The target is a DUF1573 domain-containing protein from a Chitinophagaceae bacterium.

Target sequence: MKKKYTIAIACIVFIIAACNNENKTKPQSLSELEKIAADTANFTQIQWIDSAKDFGTIKEGEVIEMKFKFKNIGTKPLFVLSVKAGCGCTSPDYSKEAIAPQQEGWVKGIFNSMNQKGMVNKNIQVTTNTSNKTISTLLFSGSVE

Starting binder sequence: GEVLKFLRKILKLVRKSSDGKFTLKELKKLEKEAKNPEAKKILKVMIKIWEKNPDLSDEARINIIMYFIILAIELYEDQQKEEQEND

Folding the sequences together gives this model.
């Protein structure tokens, strides 16, 4: 009984910490942001393997997942620092760990087509520590019937 | 807030000047003229980014500055949201 409560408490704390940090790599103060800026020599370069997808025709209410891959073509670790969807109909996700030189990472959009009938042209905005392209726009399009 | 409005204005200015006209001189002028202490601090960091990366092209340094501005916008948006929730 006491072992059961200890495990539950640890799981609750772990879940809370994970939720608080899951989609945020942001500094929490101007001082932390200044440190990031002082390390700009640690920026790298990004190459998108795909940055636009056509999901074709789907029925309203379908949920689809679109995965966009990129490669770190520089010499320093690459971090996806934020991902922001252009609408609430898209739930973004991304590689949380550093991407080593010459390795691939991903950004994913989970699109819920409920109330989206017609032509769809949506985007996902990605921010990375990459000097050649710090802001990338991923596009997805199609039709919802 | 006033800092968020400043950040959004400066981001627009930097994006419009992607042809290389937005330079260190303009950053220093903006920093000298800034009256809001927090905006002044932010501009000083942008100047530091520029000066610490002399081997990069102007375009690359502008991209890094835009990266910093976007992170700063997110920081102040989160702080504004937290203030509303605590009030």
């Amino acid at each position: 009984m006491k072992k059961k409560y200890t495990i539950a408490i640890a799981c609750i704390v772990f879940i809370i910490a994970a939720c608080n940090n899951e989609n945020k790599t942001k500094p929490q103060s101007l001082s932390e942001l200044e440190k990031i800026a002082a390390d700009t020599a640690n920026f790298t370069q990004i190459q998108w393997i795909d940055s636009a997808k056509d999901f074709g025709t789907i029925k309203e209410g379908e949920v689809i997942e679109m995965k966009f891959k990129f490669k770190n073509i520089g010499t320093k670790p690459l971090f996806v620092l934020s991902v922001k969807a252009g609408c609430g109909c898209t739930s973004p996700d991304y590689s949380k760990e550093a991407i080593a030189p010459q390795q691939e990472g991903w950004v994913k959009g989970i699109f819920n087509s409920m109330n989206q009938k017609g032509m769809v042209n949506k985007n996902i905005q990605v921010t990375t520590n990459t000097s050649n392209k710090t802001i990338s726009t991923l596009l997805f399009s199609g039709s919802v019937e | 807030g006033e800092v968020l409005k400043f950040l959004r204005k400066i981001l627009k200015l930097v994006r419009k000047s992607s042809d290389g006209k937005f330079t260190l001189k303009e950053l220093k002028k903006l920093e000298k003229e800034a009256k809001n202490p927090e905006a002044k601090k932010i501009l000083k960091v942008m100047i530091k980014i520029w000066e610490k990366n002399p081997d990069l092209s102007d375009e690359a340094r502008i991209n890094i500055i835009m990266y910093f501005i976007i992170l700063a916008i997110e920081l102040y948006e989160d702080q504004q949201k937290e203030e509303q929730e605590n009030d």

All structures and effects described here are predictions from a structural model, plausible but never verified by measurement.

The first round tries V45→E in helix 3 of the binder. The starting design, which serves as the first reference, has no reliably modelled position on the target, so V45 has no known partners. The model suggests that this mutation may render the binder less potent than the reference. The variant cannot be placed reliably either, leaving no contacts to explain the drop, and V45 stays.

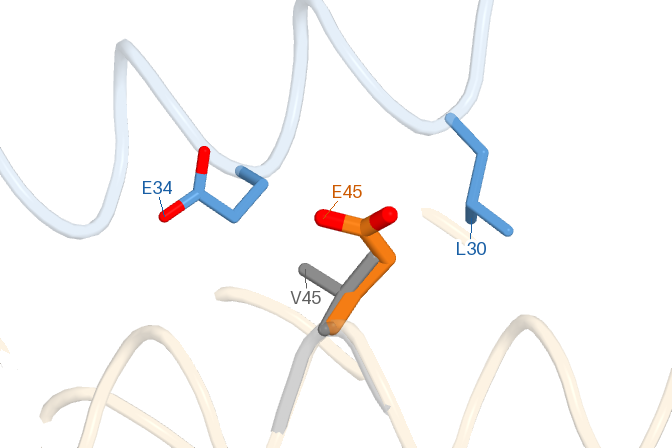
V45→E near target L30 and E34, with the earlier binder overlaid on the new pose; the old side chain is gray, the new one orange and the target's residues blue. Dashes in these pictures mark polar contacts in a single prediction; the text counts only contacts that most of the models share.

The next round makes I70→T in binder helix 4, where the isoleucine likewise has no assignable contacts. In our computational screen, this mutation is predicted to leave binding about unchanged. The smaller, more polar threonine does not settle the binding mode, and it is not adopted.

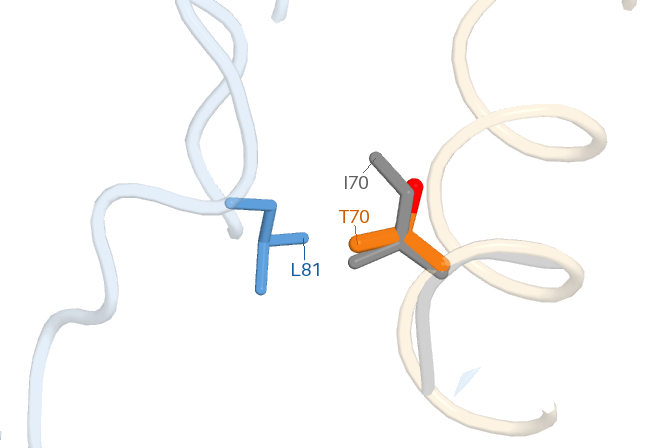
I70→T beside target L81, with the earlier binder overlaid on the new pose.

A60→E adds a negative charge early in binder helix 4, at another position with no established partners. Predicted affinity stands roughly level with that of the reference. The glutamate rests against target S131, but this contact seems to be worth little, and the starting design remains the reference.

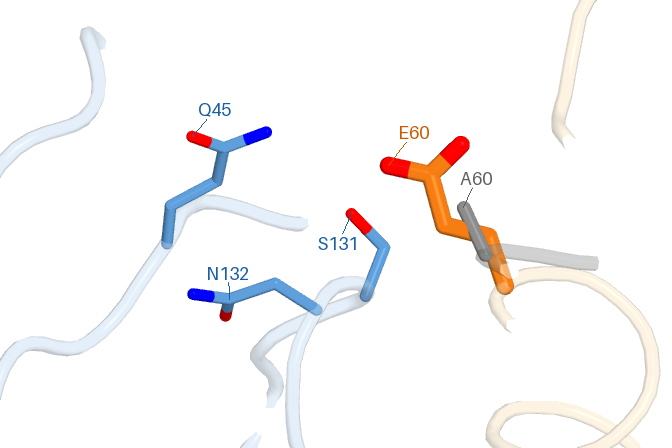
A60→E with target Q45, S131 and N132.

Y67→M replaces an aromatic residue in the middle of binder helix 4, whose contacts are undefined in the reference. Upon this mutation, the complex is predicted to form more readily. The binder now takes up a well-defined position, with M67 lying against target A37, F43, T127 and T134. A slim, flexible side chain can probably follow this patch of nonpolar groups and threonines better than a rigid ring can. The variant becomes the reference.

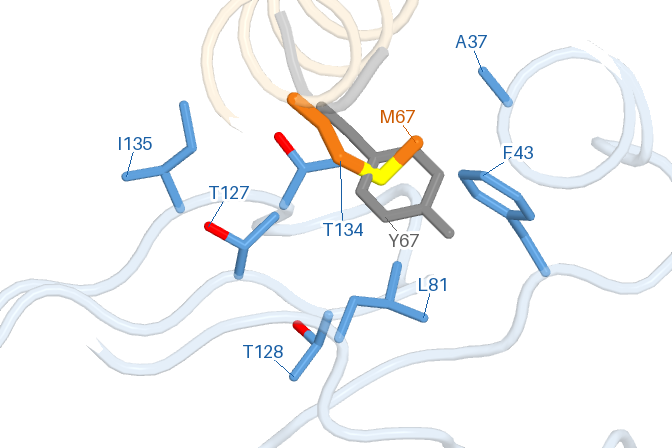
Y67→M among target A37, F43, L81, T127, T128, T134 and I135.

One turn further along the binder helix, L71→M alters a leucine that sits against target L33, L81 and T127. After this mutation, the binder is expected to hold the target more loosely than the reference does. The model can no longer place it with confidence. Both side chains are hydrophobic, so the likely issue is shape, with branched leucine filling the space between the target's leucines better than a linear chain. L71 stays.

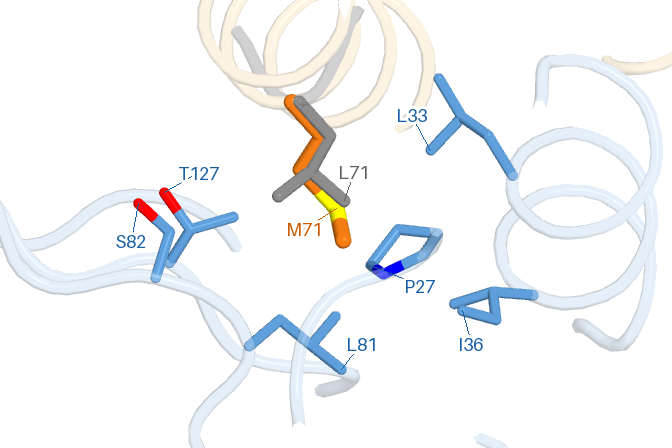
L71→M, overlaid on the earlier design's pose, with target P27, L33, I36, L81, S82 and T127.

L75→T changes the binder helix 4 residue that leans on Q28 and S29, in the target loop just before its helix. In the presence of this mutation, predicted binding appears greatly diminished. The binding mode again becomes uncertain. Threonine is shorter, more polar and less suited to a helix than leucine, and it probably cannot cover the loop in the same way. The mutation is dropped.

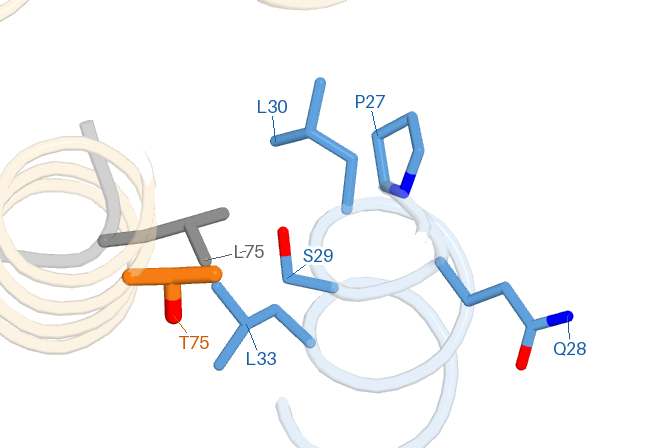
L75→T with target P27, Q28, S29, L30 and L33.

Q79→N shortens a residue late in binder helix 4 that only grazes target Q28. By the model's estimate, the mutation may leave the binder about as potent as the reference. The asparagine keeps no consistent contact with the target, which suggests that the original touch contributes little. The reference is unchanged.

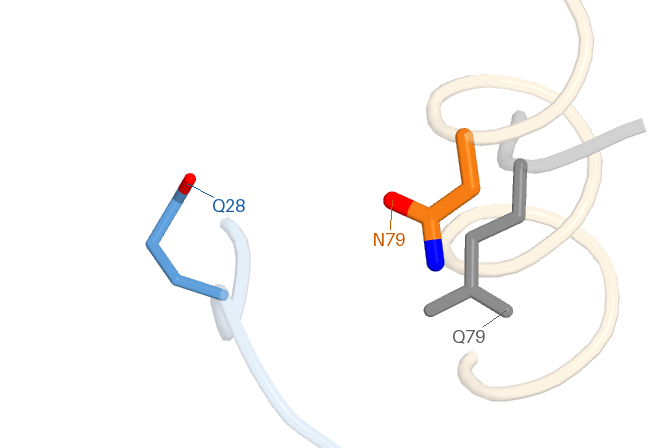
Q79→N near target Q28.

L75→S returns to the binder leucine that covers target Q28 and S29. The screen predicts that this mutation weakens binding sharply. As with threonine, no dependable pose emerges. Although both target partners are polar, a small hydroxyl side chain is no substitute for leucine, presumably because the contact depends on reach and nonpolar surface. L75 is retained.

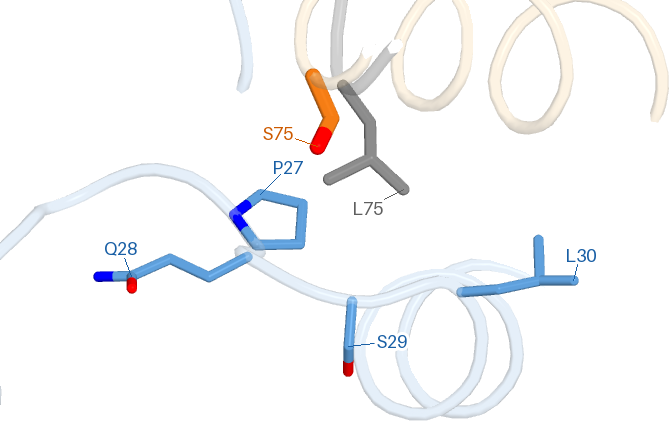
L75→S, overlaid on the earlier design's pose, with target P27, Q28, S29 and L30.

N63→D turns an amide into a carboxylate in binder helix 4, where the reference has a backbone hydrogen bond with target T134. Computed affinity stands above that of the reference. The hydrogen bond is no longer seen, and D63 only brushes target T134 and I135, so the contacts do not account for the gain. The mutation is carried forward alongside M67.

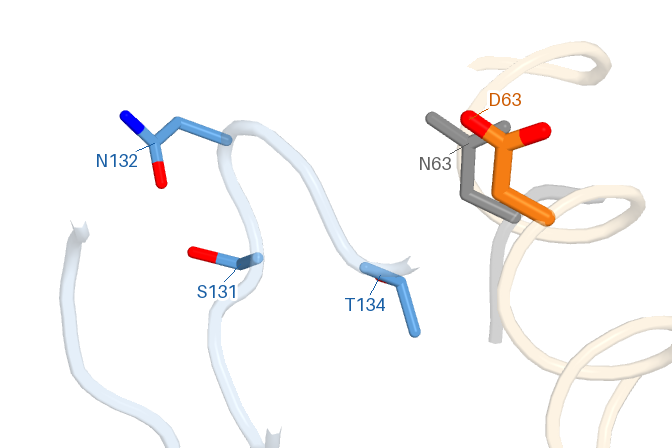
N63→D with target S131, N132 and T134.

In binder helix 3, K48→R exchanges a lysine that forms a salt bridge with target E34. With this mutation, the modelled complex forms more readily. Arginine keeps the salt bridge, and binder V45, a turn away, now meets target L30. The broad guanidinium group may pair better with the glutamate and help seat helix 3 against the target's helix. R48 joins the reference.

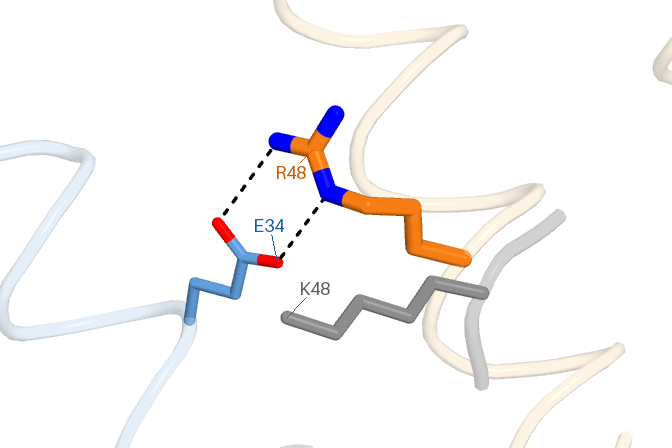
K48→R facing target E34.

I42→L swaps one isomer for another at a binder helix 3 position that touches target L30. Afterwards, the binder is predicted to grip the target more loosely than the reference does. Leucine still reaches target L30, but binder V45 loses its contact with that residue. Moving the branch point of the side chain probably disturbs how the helix closes around the target leucine. I42 stays.

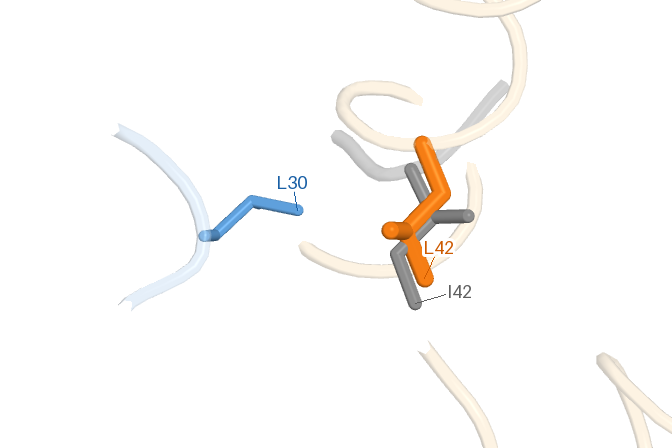
I42→L beside target L30.

N53→K falls in the binder loop after helix 3, where the asparagine rests on target T40 and hydrogen-bonds to it. In its presence, modelled binding appears essentially unaffected. Lysine preserves both interactions and also lies against target A38, donating a hydrogen bond to its backbone. The cost of ordering a long, flexible side chain may cancel what these contacts add. The reference keeps N53.

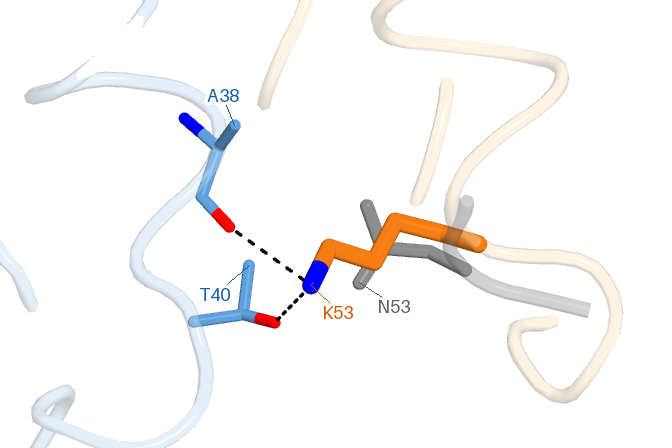
N53→K with target A38 and T40.

I64→W puts a large aromatic group in binder helix 4, in place of an isoleucine that contacts target A37. The prediction is that it may render the binder far less potent than the reference. Tryptophan nevertheless hydrogen-bonds to the backbone of target A37 and lies against A37, T40 and F43. These contacts alone do not explain the loss, though the rigid double ring may be hard to accommodate at the end of the target's helix. The mutation is discarded.

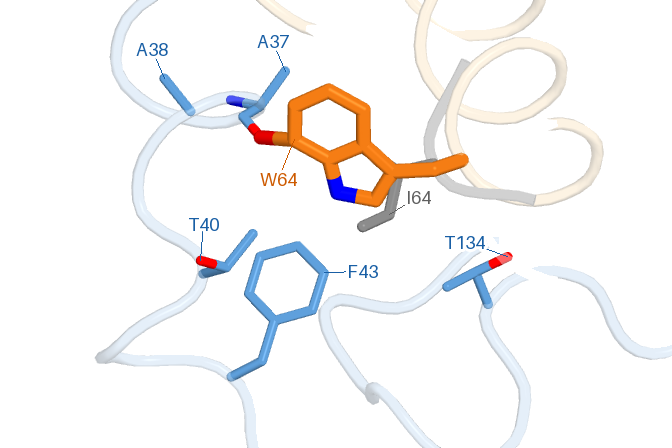
I64→W with target A37, A38, T40, F43 and T134.

L71→F revisits the binder leucine that, in the current reference, touches target L33, L81 and S82. In the screen, this mutation is predicted to weaken binding. The ring keeps target L33 and L81, gives up S82 and extends to K26 and P27. Elsewhere, binder K41 and V45 lose target L30 while binder L75 gains it, and binder F68 moves from target A37 to E34. The larger side chain seems to shift the whole binder, which, like the methionine result, points to a site that suits leucine's shape. L71 stays.

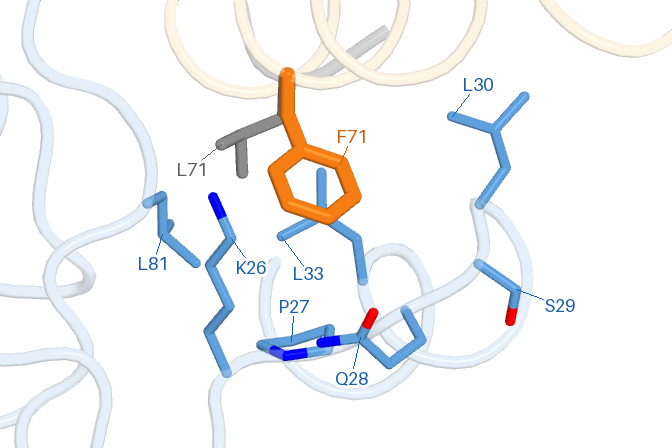
L71→F with target K26, P27, Q28, S29, L30, L33 and L81.

L75→A trims the binder leucine on target Q28 and S29 to a methyl group. Predicted affinity falls below that of the reference. Alanine makes only glancing contact with target Q28 and L33, and binder I70 comes away from target I135. The loss is milder than with threonine or serine, perhaps because alanine is nonpolar and favors helices, although those were tried on an earlier reference. All three results suggest that leucine's bulk matters, and it is kept.

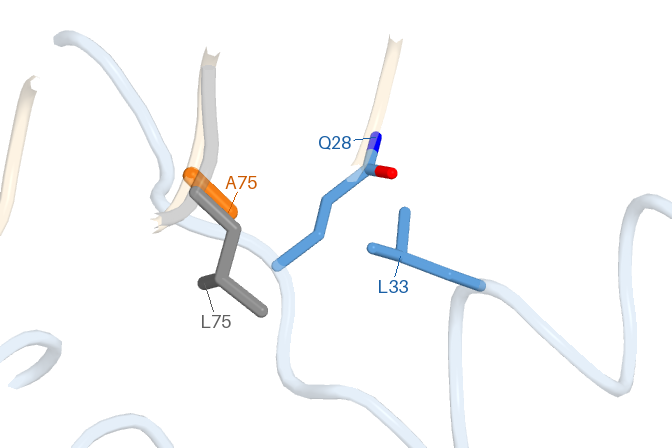
L75→A near target Q28 and L33, with the earlier binder overlaid on the new pose.

M67→F replaces the binder methionine that lies against target A37, F43, T127 and T134. Upon this mutation, the complex is expected to form much less readily. The binder's placement becomes uncertain, as it is with tyrosine in the starting design. Since phenylalanine lacks the hydroxyl, the aromatic ring itself is the likely obstacle in both cases. M67 remains.

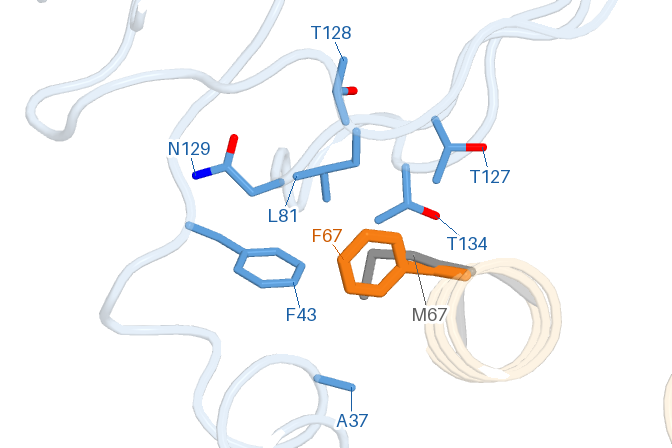
M67→F among target A37, F43, L81, T127, T128, N129 and T134.

R15→N tests binder helix 1, where the arginine hydrogen-bonds to Q125 on a target strand. After this mutation, the modelled binder holds on about as tightly as the reference does. The shorter asparagine has no lasting contact with the target. The lost bond is probably peripheral and easily replaced by water, and the reference keeps R15.

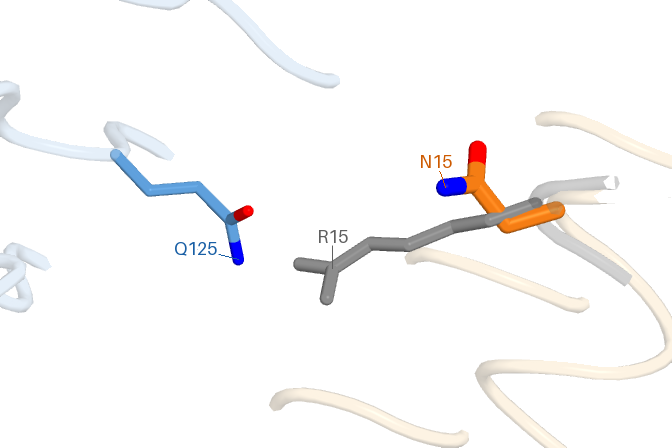
R15→N near target Q125.

I64→R brings a long, positively charged side chain to the binder position that touches target A37. In the presence of this mutation, predicted binding appears greatly enhanced. Arginine hydrogen-bonds to the backbone of target A37 and to T40, and lies along T40 and F43. Nearby, binder I49 gains target A38, binder N53 bonds to the A38 backbone, and binder M67 reaches target I36. Meanwhile, binder V45 lets go of target L30 and binder F68 of target A37.

The end of a helix exposes backbone carbonyls and tends to welcome positive charge, so R64 plausibly caps the target's helix. Tryptophan also reaches the A37 backbone, which suggests that the difference lies in arginine's charge, flexibility and bond to target T40. This variant becomes the reference.

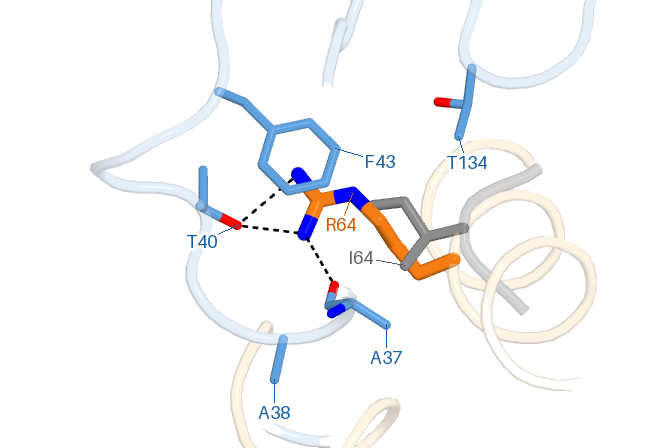
I64→R with target A37, A38, T40, F43 and T134.

The best design overall carries K48→R, N63→D, I64→R and Y67→M. It is predicted to bind far better than the starting design, and its interface is modelled with confidence.

Final binder sequence: GEVLKFLRKILKLVRKSSDGKFTLKELKKLEKEAKNPEAKKILKVMIRIWEKNPDLSDEARIDRIMMFIILAIELYEDQQKEEQEND

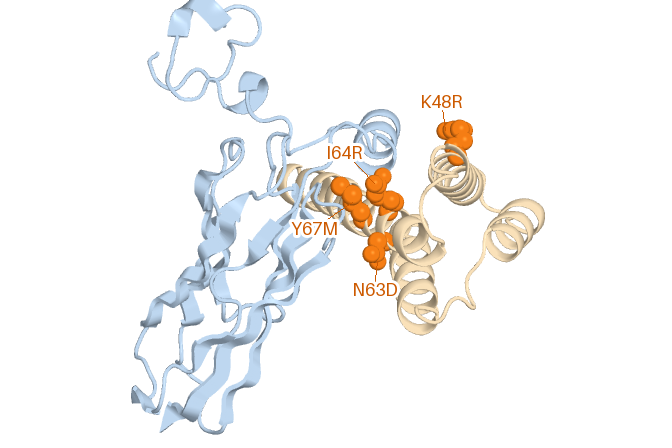
The whole final complex, with the target in pale blue, the binder in pale orange and the side chains that differ from the start as orange spheres.

For this target, the predictions favor a binder that lays helices 3 and 4 against the target helix running from L30 to A38, with helix 4 also reaching the neighboring strands. Binder helix 4 carries most of the sensitive positions. Position 64 does best with arginine, which bonds to target T40 and the A37 backbone. Position 67 favors flexible, nonpolar methionine against target I36, A37, F43, T127 and T134. Position 71 favors leucine against target L33 and L81, and position 75 favors leucine over target Q28, S29 and L33. Aspartate is preferred to asparagine at binder position 63, for reasons that remain unclear.

On binder helix 3, the predictions favor isoleucine at 42 against target L30 and arginine at 48 paired with target E34. Binder I49 and K52 also engage target E34, binder F68 covers target L30 and L33, and binder M66 and I70 meet target I135. At the rim, binder E74, E77 and D78 pair with target S82, K84 and K26, respectively. Apart from an early threonine at 70, these supporting positions are untested. The substitutions at binder 15, 53, 60 and 79 make little predicted difference, so extra contacts at the edge are not enough on their own.

The predictions argue against aromatic residues at binder positions 64, 67 and 71, small or hydroxyl-bearing residues at 75, and glutamate at 45, though that was tried only in the starting design. Even conservative swaps, such as leucine at 42 or methionine at 71, lower predicted binding, so the hydrophobic contacts on this target seem to depend on a close match in shape.